Interviewer: What surface does the antibody cover on this DUF2188 domain-containing protein from Mycobacteriaceae?

The target sequence is: MSRPDINAGAWYLRARPDGSWDVCEPTTGEAYARVTGDPETGELRVSGDPIAGEAGAEAVRRFLRQFVP

The starting antibody is: VH: EVQLVESGGGLVQPGGSLRLSCAASGYTIGDYIMNWVRQAPGKGLEWVGMIFPLMDIIRYNQKFKDRFTISVDKSKNTLYLQMNSLRAEDTAVYYCARTDTLNGDGHFAYWGQGTLVTVSS VL: DIQMTQSPSSLSASVGDRVTITCRASKTIDDDLAWYQQKPGKAPKLLIYSASTLQSGVPSRFSGSGSGTDFTLTISSLQPEDFATYYCQQGYSNPATFGQGTKVEIK

Here is the predicted structure of the unmutated complex.
């Protein structure tokens, strides 16, 4: 699945081939969390560091809701 | 430099069909959300729909879904709007616009100059 | 659909005036609100996105505020080139919707 990267300011969300995003610290590129989302429903799944995960989930939710029917 | 140029507008009879084009330059159209937005003379702006080829997503304002079709030809870097069963109330300037995805909101940072469609007997 | 209501529909102002335009959404849209300027015969121009973020190249006299349902565009000192129609737009949910516009005219 192709997804765009998302620049969420304090975090950089790097798209993965499977359609999930790694939530990365932008200066080091280190991934702290992962977010998966469904553009048809807006449902999210989050794993990894709770702080990075919550921030990543918010960014992905904001991005995907423009596609939800 | 990002540029969007609409074409294909003109005079058409009610019940007729018309295909609008939006030629994009300065970027790869398949990587971005592209929108059609229209404005009837003297009226406000109305979103028609969008296509995001990267994710294979097309969405329509439901009032147009049965009559209007959005597509992209990646080889020509061009967005299309096919309009069928046209009515007088479809008379408008039609703009193509690109969503800026940097912060994930649904705003339109780049617009073409529009093409006028007039539906009249 | 989320309805966007602008107020006022029109106003008259002089160069140098502080101008305030409001936009109300029928449901929460968080901060997913943009403001556009449009002059006759031209495409809309993005001024502000995410409710308060100034688009690159837009003069600092333009500012935006609000979240949830109530939003404001402010022009701190109106200039001759600011006489135009202004639109708000939500990008929160499909379909994207615009306010009906506010025409700012010279007094």
């Amino acid at each position: 699945m192709s997804r765009p990267d998302i620049n969420a300011g304090a975090w950089y969300l790097r798209a993965r081939p499977d359609g999930s995003w790694d939530v990365c610290e932008p200066t080091t590129g280190e991934a702290y969390a992962r977010v998966t989302g469904d553009p048809e429903t807006g449902e999210l799944r989050v794993s990894g560091d709770p702080i990075a995960g919550e921030a990543g989930a918010e960014a992905v939710r904001r991005f995907l809701r423009q596609f939800v029917p | 430099e990002v540029q969007l140029v609409e074409s294909g507008g003109g005079l058409v009879q009610p019940g007729g069909s018309l295909r609008l084009s939006c030629a994009a330059s300065g970027y790869t159209i398949g990587d971005y959300i592209m929108n059609w937005v229209r404005q009837a003379p003297g009226k406000g702006l109305e979103w028609v729909g969008m296509i995001f080829p990267l994710m294979d997503i097309i969405r329509y304002n439901q009032k147009f879904k049965d009559r209007f079709t959005i597509s992209v030809d990646k080889s020509k870097n061009t967005l299309y709007l096919q309009m069928n069963s046209l009515r007088a109330e479809d008379t408008a300037v039609y703009y193509c616009a690109r969503t800026d995805t940097l912060n994930g909101d649904g705003h339109f940072a780049y617009w073409g100059q529009g093409t006028l469609v007039t539906v009249s007997s | 659909d989320i309805q966007m209501t602008q107020s006022p529909s029109s106003l008259s102002a002089s160069v140098g005036d502080r101008v305030t335009i409001t936009c109300r959404a029928s449901k929460t849209i968080d901060d997913d609100l943009a403001w556009y300027q449009q002059k006759p015969g031209k495409a809309p121009k993005l001024l502000i996105y995410s409710a308060s973020t100034l688009q690159s190249g837009v003069p600092s006299r333009f500012s935006g505020s609000g979240s949830g349902t109530d939003f404001t565009l402010t022009i701190s000192s109106l200039q001759p080139e600011d006489f135009a129609t202004y639109y708000c737009q939500q990008g929160y949910s499909n379909p994207a919707t615009f306010g009906q516009g506010t025409k700012v005219e010279i007094k």

Designer: It covers a helix near the C-terminus and neighbouring loops. Target Phe63 and Phe67 offer a hydrophobic patch, while Arg62 and Arg65 face light-chain aspartates. Numbering runs sequentially along each chain, and residues without a chain label are the target's. Every structure and outcome here is a computed view of the interface, with nothing measured in a lab.

Interviewer: The first step pairs heavy-chain F52Y with light-chain N94V. What do the original residues touch?

Designer: The phenylalanine rests on Pro4 and Phe67, and the asparagine hydrogen-bonds to the backbone of Gln66 and Val68. The pair outperforms the start in silico and becomes the running best. The tyrosine keeps the Phe67 contact, while the valine nestles against Phe67 and Val68 and forms a backbone-to-backbone hydrogen bond with Val68. Extra nonpolar contact may help, but neither substitution can be credited alone.

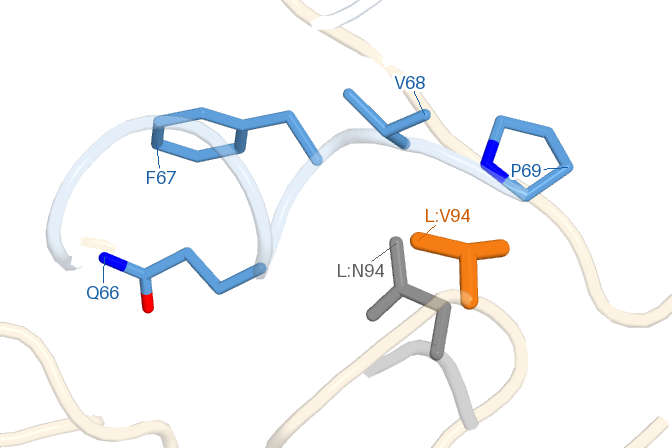
Light-chain N94V beside target Gln66, Phe67, Val68 and Pro69, with the old side chain gray, the new one orange and the target's residues blue. Only one of the repeated predictions is pictured each time, with dashes for its possible hydrogen bonds; some don't hold up in repeat predictions, and the text doesn't count them.

Interviewer: What about heavy-chain G106L?

Designer: This CDR-H3 glycine only grazes Gln66. Leucine underperforms in silico. It adds no real contact, and although heavy-chain Leu102 reaches Pro4 and Phe63, light-chain Val94 loses its Phe67 contact and backbone bond, and heavy-chain Asp105 its salt bridge to Arg62. The bulk probably shifts the loops.

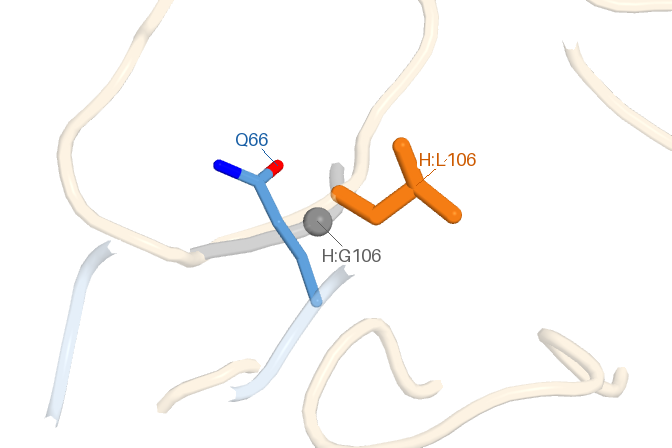
Heavy-chain G106L near target Gln66.

Interviewer: And heavy-chain M50Q/Y52L?

Designer: Both original CDR-H2 residues lie against Phe67. The change is predicted to be severely damaging, and no reliable bound arrangement emerges. Adding polarity and removing a ring together may spoil the pocket for Phe67, though their effects cannot be separated.

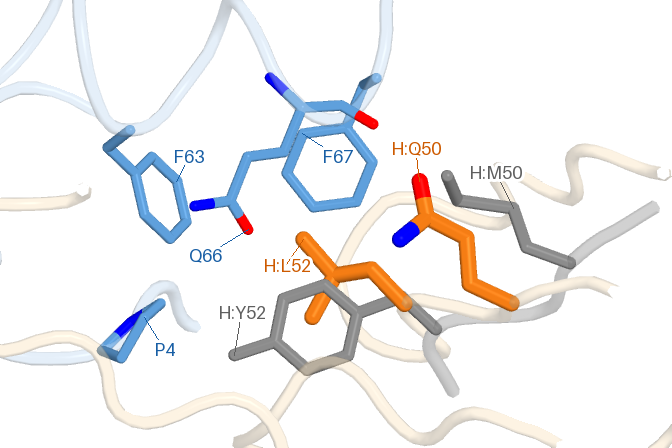
Heavy-chain M50Q/Y52L with target Pro4, Phe63, Gln66 and Phe67.

Interviewer: How does heavy-chain G104Y fare?

Designer: The glycine sits at the fringe of Arg62, Phe63 and Gln66. Tyrosine is predicted to be advantageous and joins the running best. Its ring settles on Ile6 and Phe63, apparently covering enough hydrophobic surface to outweigh losing the salt bridge from heavy-chain Asp105 to Arg62.

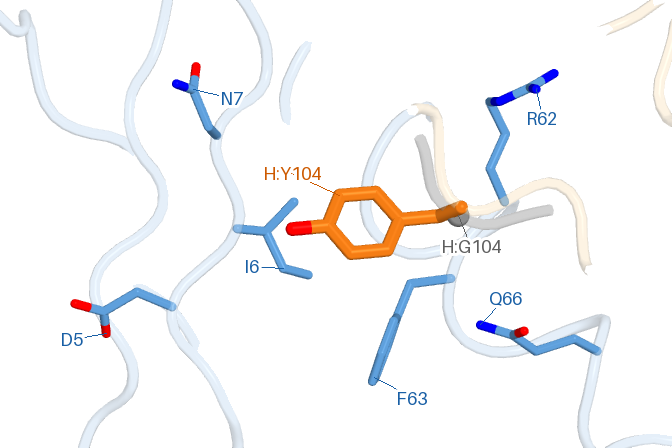
Heavy-chain G104Y among target Asp5, Ile6, Asn7, Arg62, Phe63 and Gln66.

Interviewer: What happens with heavy-chain Y52H?

Designer: The tyrosine now contacts Phe63 and Phe67. Histidine underperforms by a wide margin in silico. It touches Pro4 and Phe67 but misses Phe63, and heavy-chain Met55 leaves Pro39. A smaller, more polar ring seems a poor match for this patch.

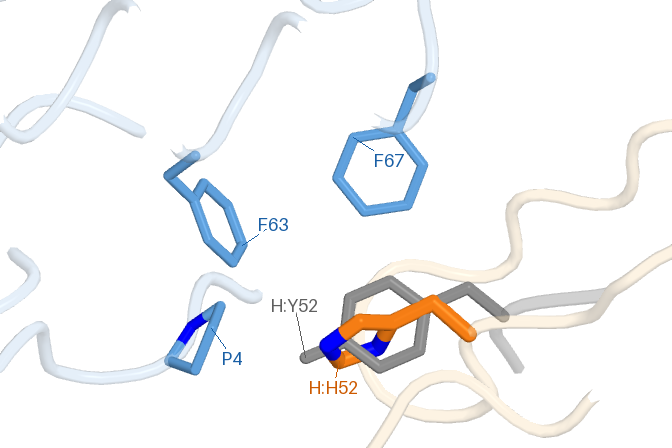
Heavy-chain Y52H with target Pro4, Phe63 and Phe67.

Interviewer: And light-chain D30W, in CDR-L1?

Designer: The aspartate lies against Arg65 and forms a salt bridge with it. The prediction for tryptophan is heavily damaging. It finds no stable contact, so the design likely gives up a charge pair for nothing.

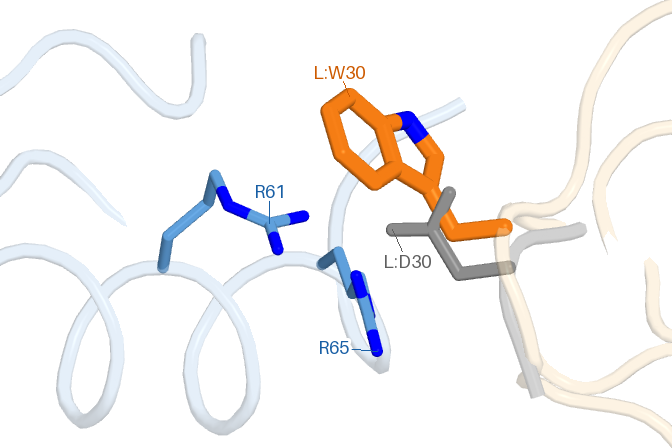
Light-chain D30W near target Arg61 and Arg65.

Interviewer: What does light-chain V94R do?

Designer: The valine has its Phe67 and Val68 contacts and its backbone bond. In silico, arginine underperforms badly. It abandons those interactions to lean on Gln66 and hydrogen-bond to its backbone, while heavy-chain Arg59 loses a bond to the Pro39 backbone. A long, charged side chain seems unsuited to this nonpolar corner.

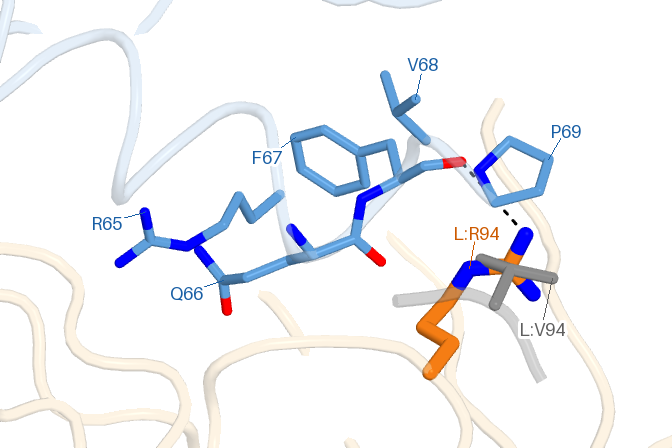
Light-chain V94R beside target Arg65, Gln66, Phe67, Val68 and Pro69.

Interviewer: What about heavy-chain N103P?

Designer: The asparagine's backbone hydrogen-bonds to Arg62. Proline outperforms it in silico and is carried forward. It hardly meets Arg62, but other contacts appear: heavy-chain Leu102 with Asn7, heavy-chain Leu54 with Arg3, and light-chain Asp32 with Arg62. Heavy-chain Arg59 loses its Pro39 bond. Proline restricts the backbone, so it may hold CDR-H3 in a useful shape.

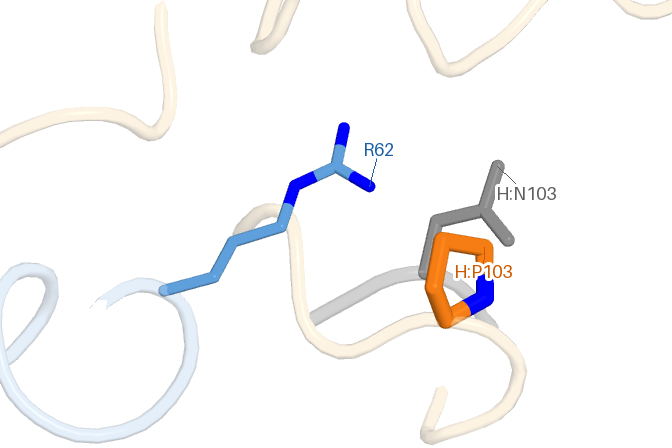
Heavy-chain N103P near target Arg62.

Interviewer: And heavy-chain L54I?

Designer: The leucine covers Ser2, Arg3 and Pro4. Its isomer underperforms the running best in silico. Isoleucine touches the same residues, so the contacts do not explain the difference.

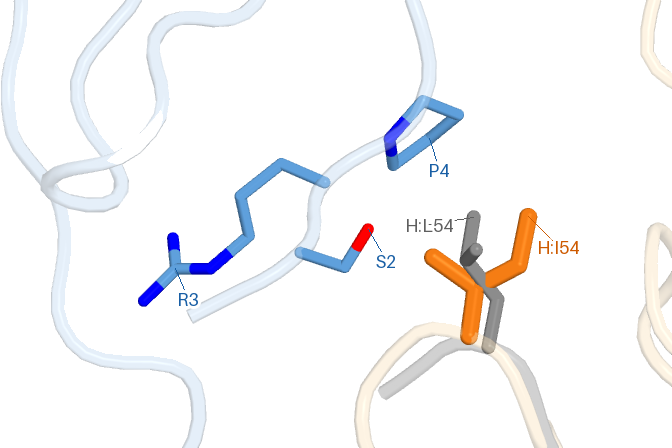
Heavy-chain L54I against target Ser2, Arg3 and Pro4.

Interviewer: What does the reversal, heavy-chain Y52F, show?

Designer: By this step the tyrosine spans Pro4, Phe63 and Phe67. Phenylalanine is predicted to be tolerated, with about the same outcome, and the running best keeps tyrosine. Both rings reach the same partners, suggesting the hydroxyl matters little. That hints that the valine drove the first gain, although the background has since changed.

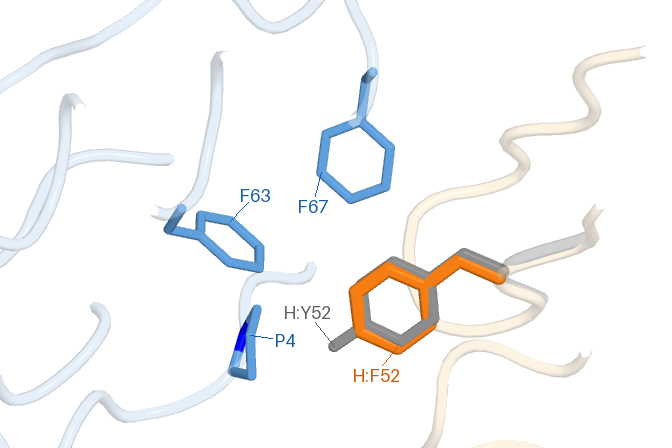
Heavy-chain Y52F with target Pro4, Phe63 and Phe67.

Interviewer: How about light-chain G91H?

Designer: This CDR-L3 glycine just brushes Gln66. The substitution is predicted to be damaging. Histidine makes no firmer contact, while heavy-chain Tyr104 leaves Ile6, and Arg62 loses packing with light-chain Asp32 and a hydrogen bond from light-chain Ser50. The ring may crowd neighbouring loops.

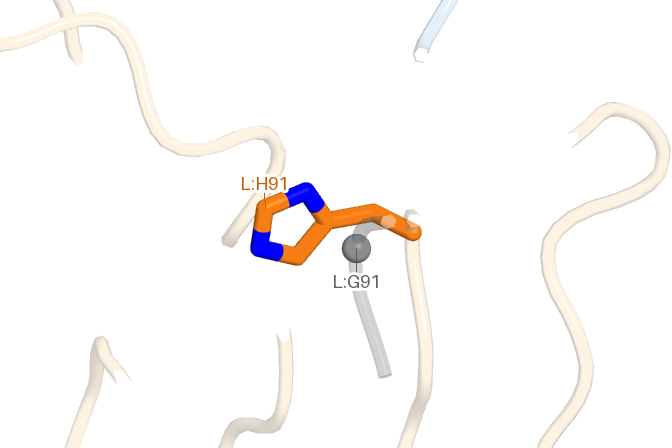
Light-chain G91H, with no target residue close enough to be drawn.

Interviewer: And light-chain S93D/V94T?

Designer: The serine skims Arg65, Val68 and Pro69, and the valine holds Phe67 and Val68. Together the replacements underperform in silico. Aspartate forms no salt bridge with Arg65, and threonine trades the valine's contacts for a bond to the Gln66 backbone. Light-chain Ser50 also releases Arg62. Lost nonpolar packing is a plausible cause, but either substitution could contribute.

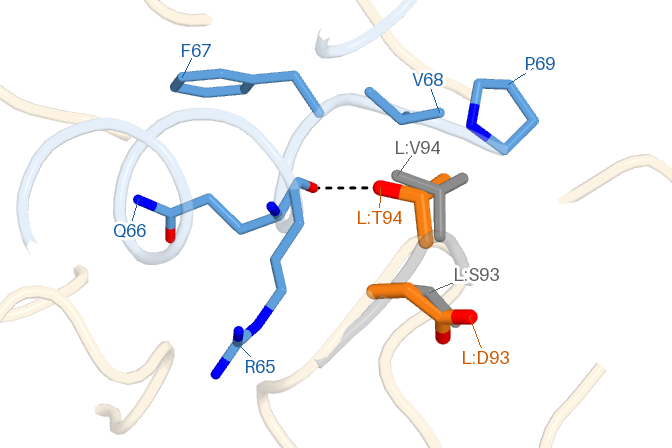
Light-chain S93D/V94T beside target Arg65, Gln66, Phe67, Val68 and Pro69.

Interviewer: What comes of heavy-chain Y104P?

Designer: The tyrosine rests on Ile6 and Phe63. Proline is predicted to be strongly damaging. It touches Arg62 and Phe63 but misses Ile6, and the contacts that arrived with heavy-chain Pro103 disappear. It probably lacks the reach, and consecutive prolines may distort the loop.

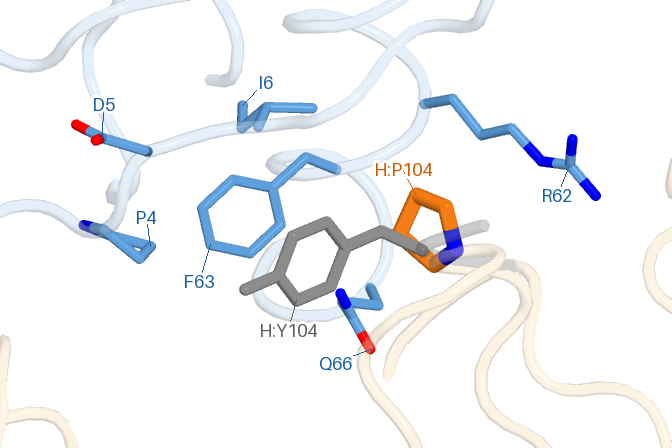
Heavy-chain Y104P among target Pro4, Asp5, Ile6, Arg62, Phe63 and Gln66.

Interviewer: And heavy-chain G106S?

Designer: The glycine still scarcely meets Gln66. Serine underperforms in silico. It does press against Gln66, but heavy-chain Leu54 loses Arg3 and light-chain Asp32 stops packing against Arg62. Given the leucine result, this position may need glycine's small size or backbone freedom.

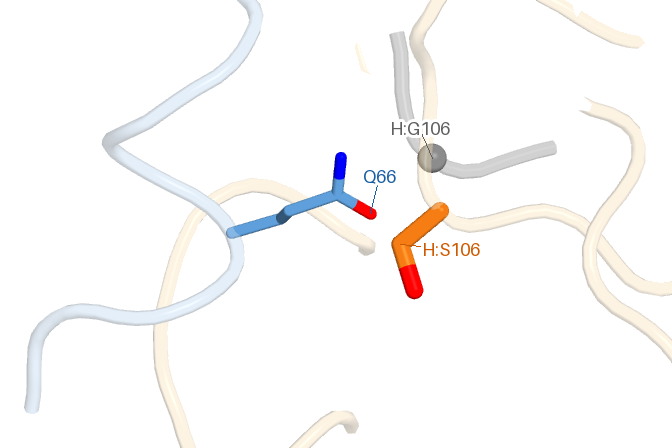
Heavy-chain G106S near target Gln66.

Interviewer: What about light-chain Y92H?

Designer: The tyrosine lies along Arg65. Histidine is predicted to be tolerated, with no clear change, and is not adopted. It keeps that contact and adds a hydrogen bond to Arg65, perhaps offsetting lost packing between light-chain Asp32 and Arg62.

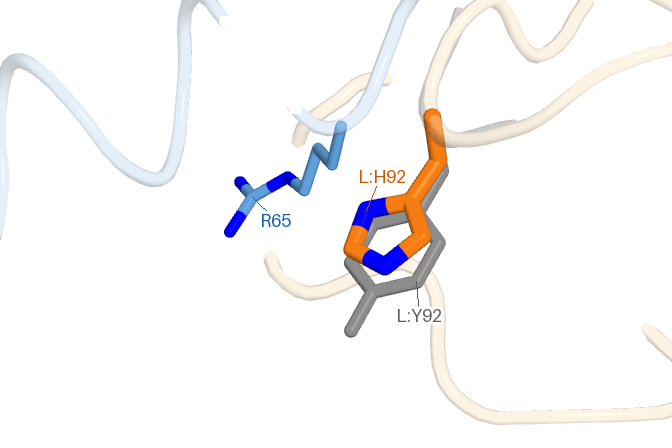
Light-chain Y92H beside target Arg65.

Interviewer: Which design comes out best overall?

Designer: The one with heavy-chain F52Y/N103P/G104Y and light-chain N94V. It far outperforms the start in silico, and its interface is confidently predicted.

Its sequence is: VH: EVQLVESGGGLVQPGGSLRLSCAASGYTIGDYIMNWVRQAPGKGLEWVGMIYPLMDIIRYNQKFKDRFTISVDKSKNTLYLQMNSLRAEDTAVYYCARTDTLPYDGHFAYWGQGTLVTVSS VL: DIQMTQSPSSLSASVGDRVTITCRASKTIDDDLAWYQQKPGKAPKLLIYSASTLQSGVPSRFSGSGSGTDFTLTISSLQPEDFATYYCQQGYSVPATFGQGTKVEIK

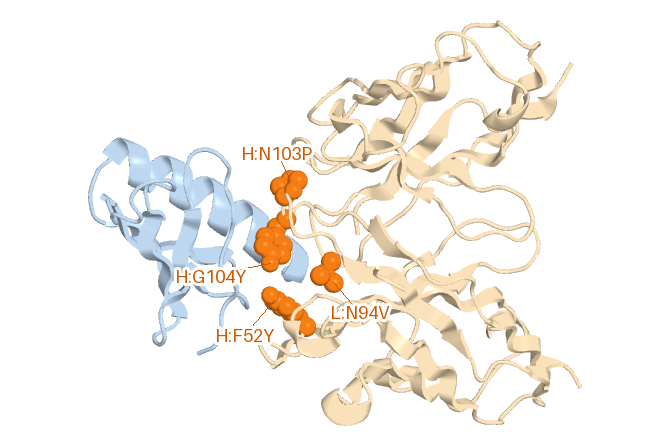
The whole final complex, with the target pale blue, the binder pale orange and the side chains that differ from the start as orange spheres.

Interviewer: So what does this target want from a binder?

Designer: The predictions favor hydrophobic cover around Phe63 and Phe67: tyrosine or phenylalanine at heavy-chain 52, tyrosine at heavy-chain 104 reaching Ile6, and valine at light-chain 94. Heavy-chain Ile33, Met50, Met55 and Ile57 complete that cover, with heavy-chain Leu54 on the N-terminal loop.

Around it, they favor complementary charge: light-chain Asp30 and Asp32 and heavy-chain Asp105 facing Arg62 and Arg65, and heavy-chain Arg59 facing Glu40, though only light-chain Asp30 is probed directly. Light-chain 92 accepts tyrosine or histidine, and proline suits heavy-chain 103.

They argue against more polar residues on the hydrophobic patch, losing the light-chain Asp30 charge, isoleucine at heavy-chain 54, proline at heavy-chain 104, and enlarging the glycines at heavy-chain 106 and light-chain 91.